# A nanobody against a Fis family transcriptional regulator

The target, a Fis family transcriptional regulator from an unclassified Caballeronia, or possibly one domain of it: MPAMSRHLKALFLPMDQSSVNQISLQFRLALETIRHGAGNRASAHCLAQVTLLTGFLTQAGHGLLETKFLDSVERQVSDLLDHGRDSGEWLFPQPLVEALTVIVNEHDRQLRETRLQAIVEASRRLDKLIRSSPAKQRLAGFDS

The starting binder, a 112-residue nanobody (VHH): EVQLVESGGGLVQAGGSLRLSCVASGIKVEDVDLAWYRQPPGNERDWVATILLLSKFYADSVKGRFTVSRDNAKNTLYLQMNSLEPEDTATYYCWDEDNEIWGQGTLVTVSS

Folding the sequences together gives this model.
């Protein structure tokens, strides 16, 4: 973000509710897919992305979940992505579905309450991770 | 050397549409975080839209009317502007967030 003016007012306010609803819908659809036992590569990668974004925002001071919880979910999703890529099986254990529900709900709150600038920065951090790391690219949904 | 060159500005009636282009050189548009800003006459530069790898963000004032996109083959960033209002009158700039480079700007005038 350029530091030219403190009059970048849209970035200092949370995004509008319609935009939050549109973004959250994608994560909630992925969550519903795994709840119904229909998990696949796309839904798993979508849920990996929301887990990472929730963690980045929490590290930036905008989160209510404990770091241990977030780290545990990130590891479980990473393992599931590796297993799914190797075997074609995209099964989510019920405790992980429950944990991901907590994360999706927290991310929805973060989108509604956090200034847009912080949301954009977390998203930039995800993009740089994807571009710089094959292992993180697999976690975030990009495979070779 | 990174360069951004905007084009497509002009005079348009309220309610009309216009597509701005930003042609990049020295970078690939798919590899950097890019944004559109605008500067209304006599005012400071305001953020309009940002396009990232996985996401797009818009200022509230343009949400639903403007769309940011890329054409990787042409190495070009676009801003599609629909339902234009006189308040959209400004010089529009593209911005490379990673290299901190501005384009020269293209003027859009929306008449009532």
């Amino acid at each position: 973000m350029p530091a030219m003016s403190r009059h970048l007012k849209a970035l200092f306010l949370p995004m509008d509710q319609s935009s939050v609803n549109q973004i959250s819908l994608q994560f909630r659809l992925a969550l519903e897919t795994i709840r119904h036992g229909a998990g696949n590569r796309a839904s798993a990668h979508c849920l990996a992305q929301v887990t990472l974004l929730t963690g980045f925002l929490t590290q930036a001071g905008h989160g209510l979940l404990e770091t241990k919880f977030l780290d545990s979910v990130e590891r479980q999703v990473s393992d599931l992505l590796d297993h799914g890529r190797d075997s074609g099986e995209w099964l989510f254990p019920q405790p992980l579905v429950e944990a991901l529900t907590v994360i999706v709900n927290e991310h929805d709150r973060q989108l509604r309450e956090t200034r847009l600038q912080a949301i954009v920065e977390a998203s930039r951090r995800l993009d740089k991770l994807i571009r710089s790391s094959p292992a993180k690219q697999r976690l975030a949904g990009f495979d070779s | 050397e990174v360069q951004l060159v905007e084009s497509g500005g002009g005079l348009v009636q309220a309610g009309g549409s216009l597509r701005l282009s930003c042609v990049a050189s020295g970078i690939k548009v798919e590899d950097v975080d890019l944004a559109w800003y605008r500067q209304p006459p006599g005012n400071e530069r305001d953020w309009v839209a940002t396009i990232l790898l996985l996401s797009k963000f818009y200022a509230d004032s343009v949400k639903g009317r403007f769309t940011v996109s890329r054409d990787n083959a042409k190495n070009t960033l676009y801003l599609q502007m629909n339902s234009l209002e006189p308040e959209d009158t400004a010089t529009y700039y593209c911005w490379d967030e990673d290299n901190e480079i501005w384009g020269q700007g293209t003027l859009v005038t929306v008449s009532s």

The site lies mainly along a helical stretch of the target, from Leu116 to Arg131. One end is hydrophobic, with Leu116, Ile119 and Val120 close to the N-terminal residues Ala10, Leu11 and Met15. Past Ser123 it becomes charged, with Arg124, Asp127, Lys128 and Arg131 alongside Leu126 and Ile130.

In the starting model, the binder's Trp47 and Phe57 cover the hydrophobic end, its CDR2 leucines 52 to 54 lie further along, and acidic residues from CDR1 and CDR3 face the basic side chains. Numbering runs sequentially along each chain and follows no antibody scheme.

All structures and outcomes here are computed, not measured in an assay. Each variant is made from, and compared with, the best design so far, which I call the template.

## CDR3 and target Arg124

The E97Q, E100K variant shows a predicted gain in affinity. Both mutations are in the binder's CDR3. Gln97 rests against target Arg124 just as Glu97 does, and position 100 has no lasting contact as either glutamate or lysine. The contacts therefore do not explain the gain, and neither mutation can be credited alone. Both go into the template.

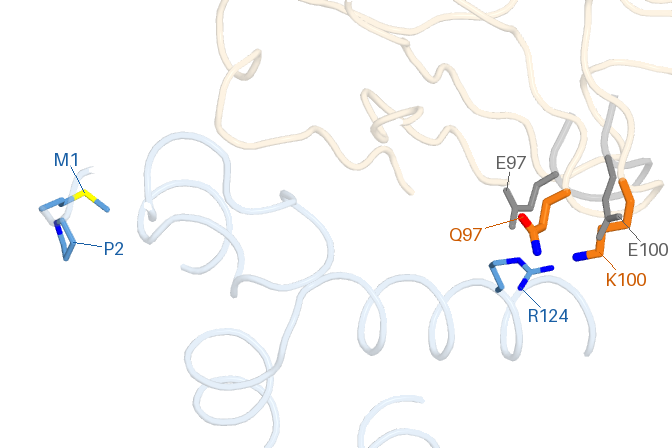
E97Q and E100K with target Met1, Pro2 and Arg124, showing old side chains in gray, new ones in orange and target residues in blue. Dashes in these pictures mark polar contacts in a single prediction; only those that persist from model to model count as bonds in the text.

## CDR2 along the helix

L53W with F57I in the binder is predicted to weaken binding greatly. In the template, Leu53 lies against target Asp127, Ile130 and Phe142, with a backbone hydrogen bond to Asp127, while Phe57 covers target Leu116, Ile119, Val120 and Ser123. The variant cannot be placed reliably, so there are no new contacts to read. Tryptophan may be too bulky, or isoleucine a poor substitute for a flat ring. Neither is kept.

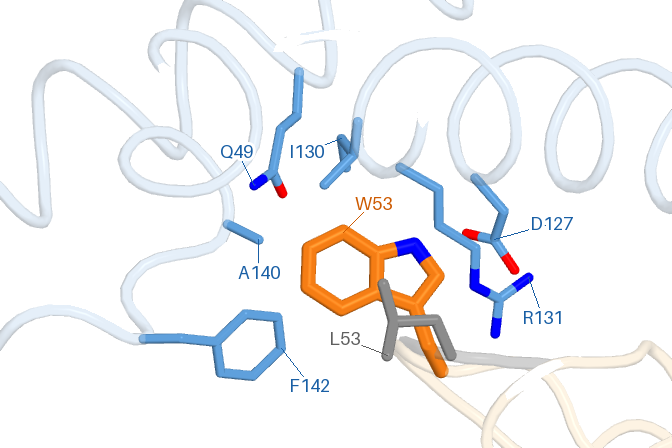
L53W laid onto the template's pose, near target Asp127, Ile130, Arg131 and Phe142.

With F57Y, predicted binding weakens. The binder's Tyr57 keeps the phenylalanine's contacts, also reaches target Met15, and forms a hydrogen bond to target Ser123, so the contacts alone give no reason for a loss. My inference is that taking a hydroxyl out of water and into this mostly hydrophobic patch costs more than the bond returns. Phe57 stays.

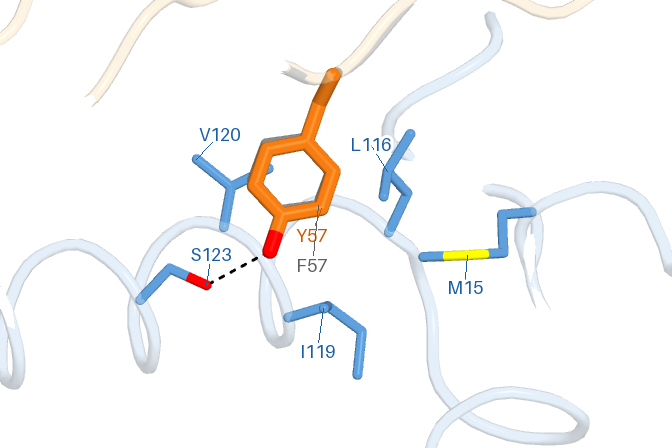
F57Y among target Met15, Leu116, Ile119, Val120 and Ser123.

The L53P, L54I variant, built from the same template, is predicted to be much the weaker binder. The template's Leu54 sits against target Leu126, Ile130 and Phe142, next to the backbone bond from Leu53 to target Asp127. The variant has no dependable binding geometry. Proline removes a backbone NH and restricts the loop, while isoleucine moves the branch nearer the main chain, so either could disturb CDR2. Both leucines remain.

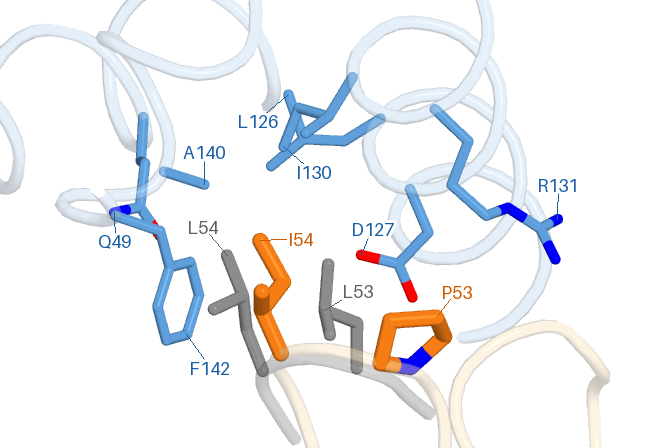
L53P and L54I with target Gln49, Leu126, Asp127, Ile130 and Phe142.

After L52V, modelled binding deteriorates sharply. The binder's Leu52 lies over target Ser123 and Arg124, in the middle of the site, and with valine there the model finds no convincing complex. This is a lone mutation, so the effect belongs to position 52. Valine is also hydrophobic, which suggests that leucine's reach or shape is what matters. The template keeps Leu52.

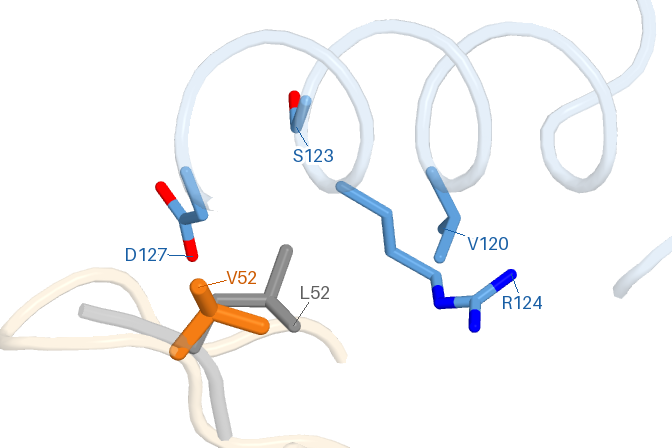
L52V laid onto the template's pose, beside target Val120, Ser123, Arg124 and Asp127.

## CDR3 and CDR2 around the middle of the site

As for Q97Y, this variant is predicted to bind the target far better. In CDR3, Tyr97 leans on target Arg124 as the glutamine does. An aromatic ring offers arginine a broad face and the possibility of a cation–π interaction, which plausibly accounts for the gain. Elsewhere, binder Leu53 picks up contact with target Arg131, and binder Asp98 loses its salt bridge to target Lys128. Tyr97 joins the template.

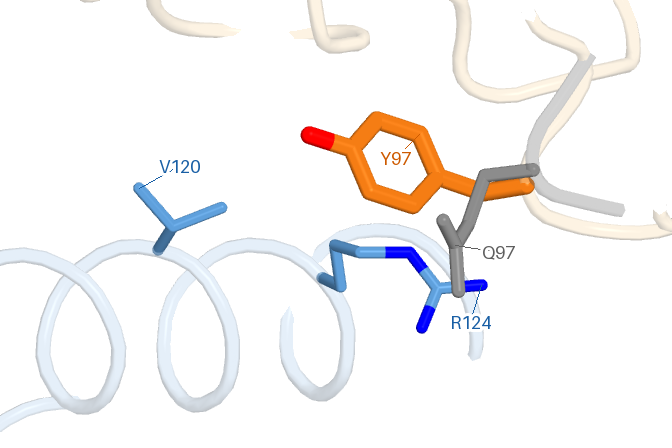
Q97Y next to target Val120 and Arg124.

The F57I, D98Y variant shows a large loss in computed affinity. It removes both the binder's ring over target Leu116, Ile119 and Val120 and the CDR3 carboxylate that pairs with target Arg124. No trustworthy pose emerges, and either loss could be responsible. F57I again has a partner, so its own effect is still unknown. The template is unchanged.

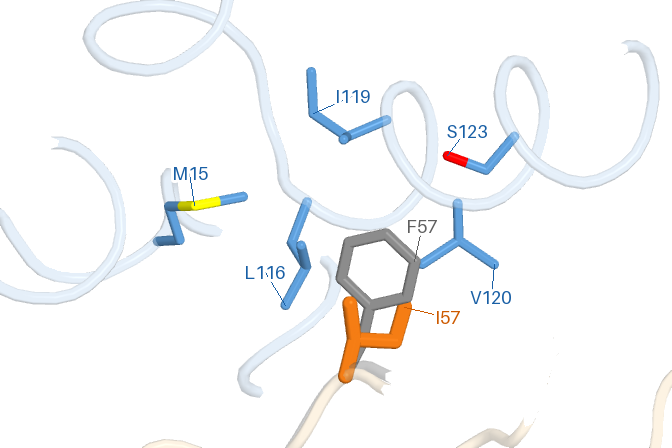
F57I laid onto the template's pose, among target Met15, Leu116, Ile119, Val120 and Ser123.

L52V with D98K in the binder weakens predicted binding severely. It shortens the side chain over target Ser123 and Arg124, and puts a positive charge where Asp98 forms a salt bridge with that arginine. The variant's placement is uncertain. Repulsion is plausible, but L52V alone already gives a large loss, so we learn little about Lys98. Both mutations are dropped.

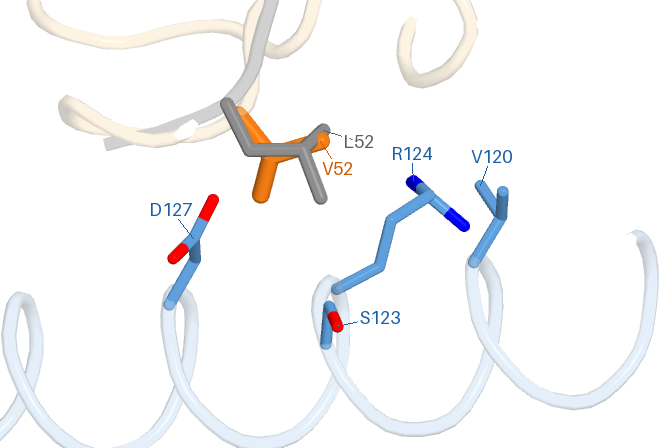
L52V overlaid on the template's pose, with target Val120, Ser123, Arg124 and Asp127.

## The flanks of CDR2

With T50A and A59L, predicted binding improves. The binder's Thr50 only grazes target Val120, and Ala50 makes no persistent contact. Position 59 just brushes target Ala10 as either alanine or leucine. The new packing appears elsewhere, between binder Asp33 and target Asp127 and between binder Asp60 and target Asp16. The nanobody may settle a little differently, but the local contacts do not explain the gain or assign it to either mutation. Both are carried forward.

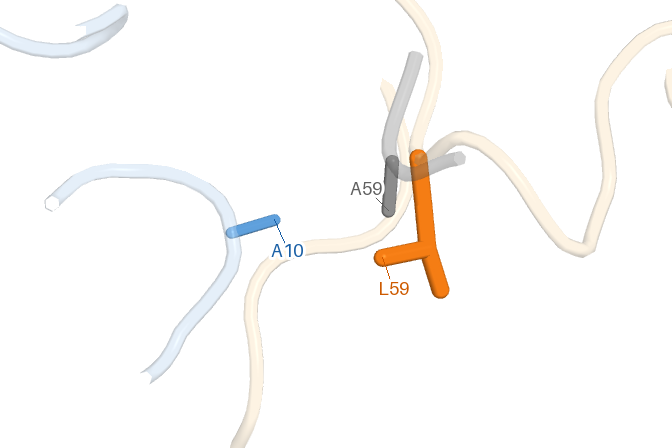
A59L beside target Ala10.

## The CDR loops at the charged end

The D31S, L53Q variant, built on this new template, is predicted to be the weaker binder. In CDR1, Asp31 has a backbone hydrogen bond to target Arg131, which Ser31 hardly reaches. In CDR2, Gln53 keeps the backbone bond and packing with target Asp127 but loses leucine's contacts with target Ile130 and Arg131. Binder Arg70 is no longer close to the like charge of Arg131, though any relief is apparently too small to compensate. Neither mutation is kept.

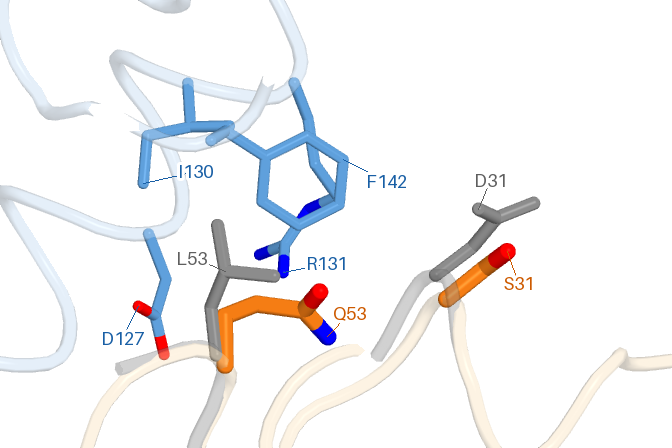
D31S and L53Q with target Asp127, Ile130, Arg131 and Phe142.

After D31E and L53V, modelled binding also deteriorates. This time the binder's Glu31 retains the backbone bond to target Arg131. Val53, like glutamine, holds on to target Asp127 but loses Ile130 and Arg131, and binder Arg70 again sits away from Arg131. The shared pattern suggests that position 53 needs a hydrophobic side chain long enough to reach Ile130, although both variants also change position 31. The template stands.

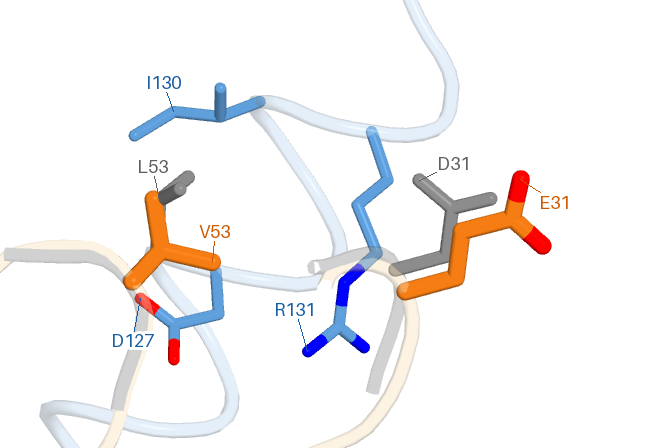
D31E and L53V with target Asp127, Ile130 and Arg131.

The D33G, L53G variant is expected to bind the target far worse. In CDR1, the template's Asp33 forms salt bridges with target Arg124 and Arg131, despite lying against the like-charged target Asp127. The glycines remove this carboxylate and the Leu53 side chain, and may loosen both loops. The model cannot settle on a pose, and the two effects cannot be separated. The variant is set aside.

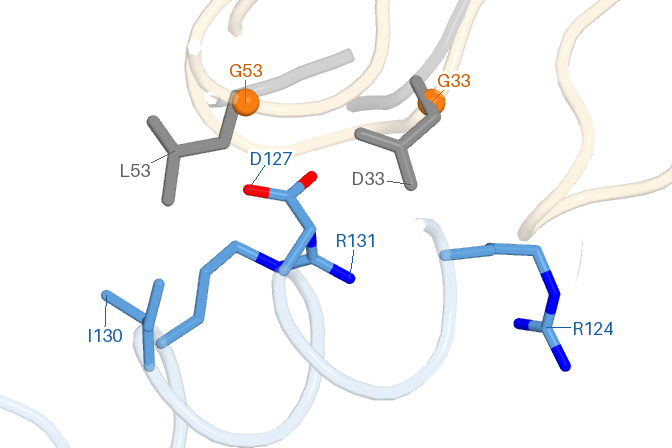
D33G and L53G with target Arg124, Asp127, Ile130 and Arg131.

Y97D gives a large loss in predicted affinity. In the current template, Tyr97 both lies against target Arg124 and makes a backbone hydrogen bond to it. Asp97 still touches the arginine and forms a salt bridge, but the backbone bond is gone and binder Asp98 loses its own bridge to Arg124. One ion pair seems simply to replace another, at the cost of the ring. This fits the earlier variants, in which glutamate and glutamine at 97 both give way to better-ranked designs.

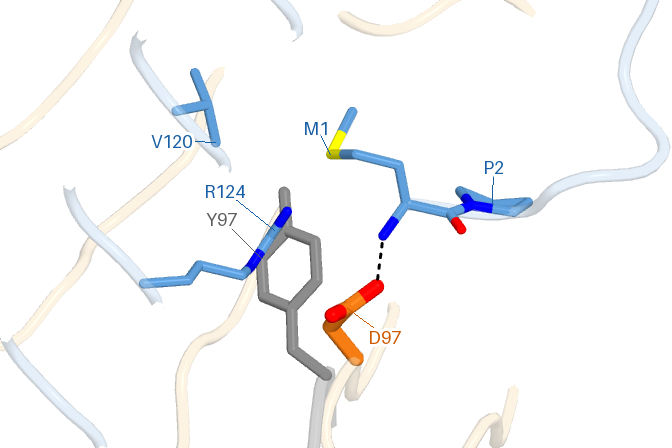
Y97D with target Met1, Pro2, Val120 and Arg124.

D33R with L54H in the binder is computed to weaken binding greatly. Arginine replaces the acid that bridges target Arg124 and Arg131, and the more polar histidine replaces a leucine nestled against target Gln49, Leu126 and Ile130. There is no reliable structure for this complex. Charge repulsion and poorer hydrophobic packing are both reasonable suspects, and neither mutation is retained.

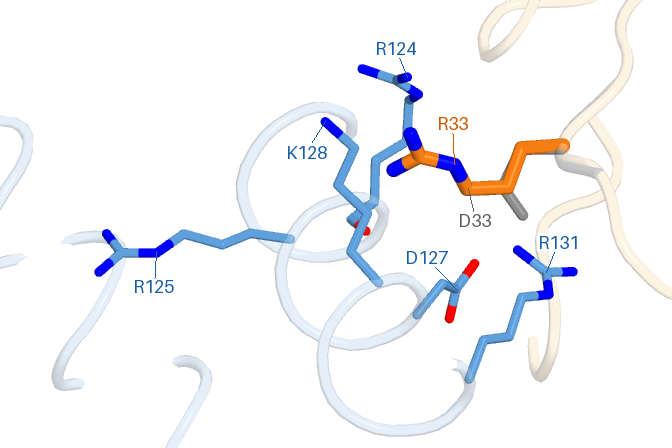
D33R laid onto the template's pose, near target Arg124, Asp127, Lys128 and Arg131.

## Aliphatic side chains in CDR2

With L59I, predicted binding holds about steady. The binder's Ile59 makes fuller contact with target Ala10 than Leu59 does, to no evident benefit. This peripheral position seems to accept either shape, and the template keeps leucine.

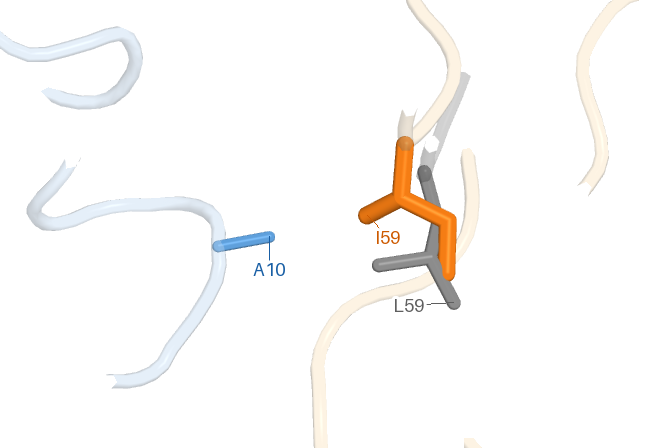
L59I beside target Ala10.

The L53I variant is predicted to be about as strong a binder as the template. Ile53 preserves the backbone bond to target Asp127 and the packing against Asp127, Ile130 and Arg131. Binder Val32 gains a backbone bond to target Arg131, and binder Leu52 now touches target Asp127, without a clear net effect. Isoleucine branches as valine does but is longer, which supports the idea that reach matters more than branching here. Leu53 stays.

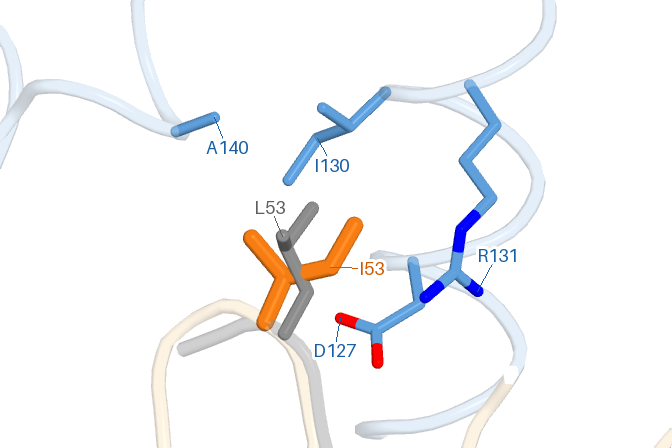
L53I with target Asp127, Ile130, Arg131 and Ala140.

## The whole interface

The best design carries T50A, A59L, E97Y (by way of glutamine) and E100K. It is predicted to bind far better than the starting nanobody, and its interface is modelled with confidence.

Its sequence: EVQLVESGGGLVQAGGSLRLSCVASGIKVEDVDLAWYRQPPGNERDWVAAILLLSKFYLDSVKGRFTVSRDNAKNTLYLQMNSLEPEDTATYYCWDYDNKIWGQGTLVTVSS

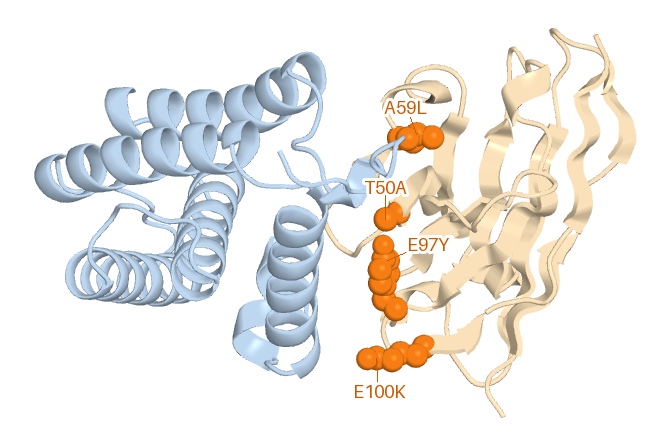
The final complex, with the target in pale blue, the binder in pale orange and the side chains that differ from the start as orange spheres.

The framework also takes part in this model, though no variant tests it. Binder Trp47 covers target Leu11 and Leu116, binder Glu44 and Asp46 pair with target Lys9, and binder Lys63 hydrogen-bonds to target Ser19.

The predictions favor a binder with a hydrophobic CDR2 fitted closely to the helix. That means phenylalanine at 57 over target Leu116, Ile119 and Val120, leucine at 52 over target Ser123 and Arg124, and leucine or isoleucine at 53 reaching target Ile130. In CDR3 they favor tyrosine at 97 against target Arg124. They also support keeping the binder's Leu54 and its acids Asp33 and Asp98, which face the target's arginines, although that evidence comes only from paired mutations. Ala50 and Leu59 are favored as a pair, with isoleucine about as good at 59.

The clearest things to avoid in the binder are shortening 52 to valine, adding a hydroxyl at 57 and trading the ring at 97 for aspartate. Less directly, the predictions disfavor small, polar or very bulky residues and proline at 53, and a positive charge at 33. On this surface, they reward well-fitted packing more than an added hydrogen bond at 57 or a salt bridge at 97.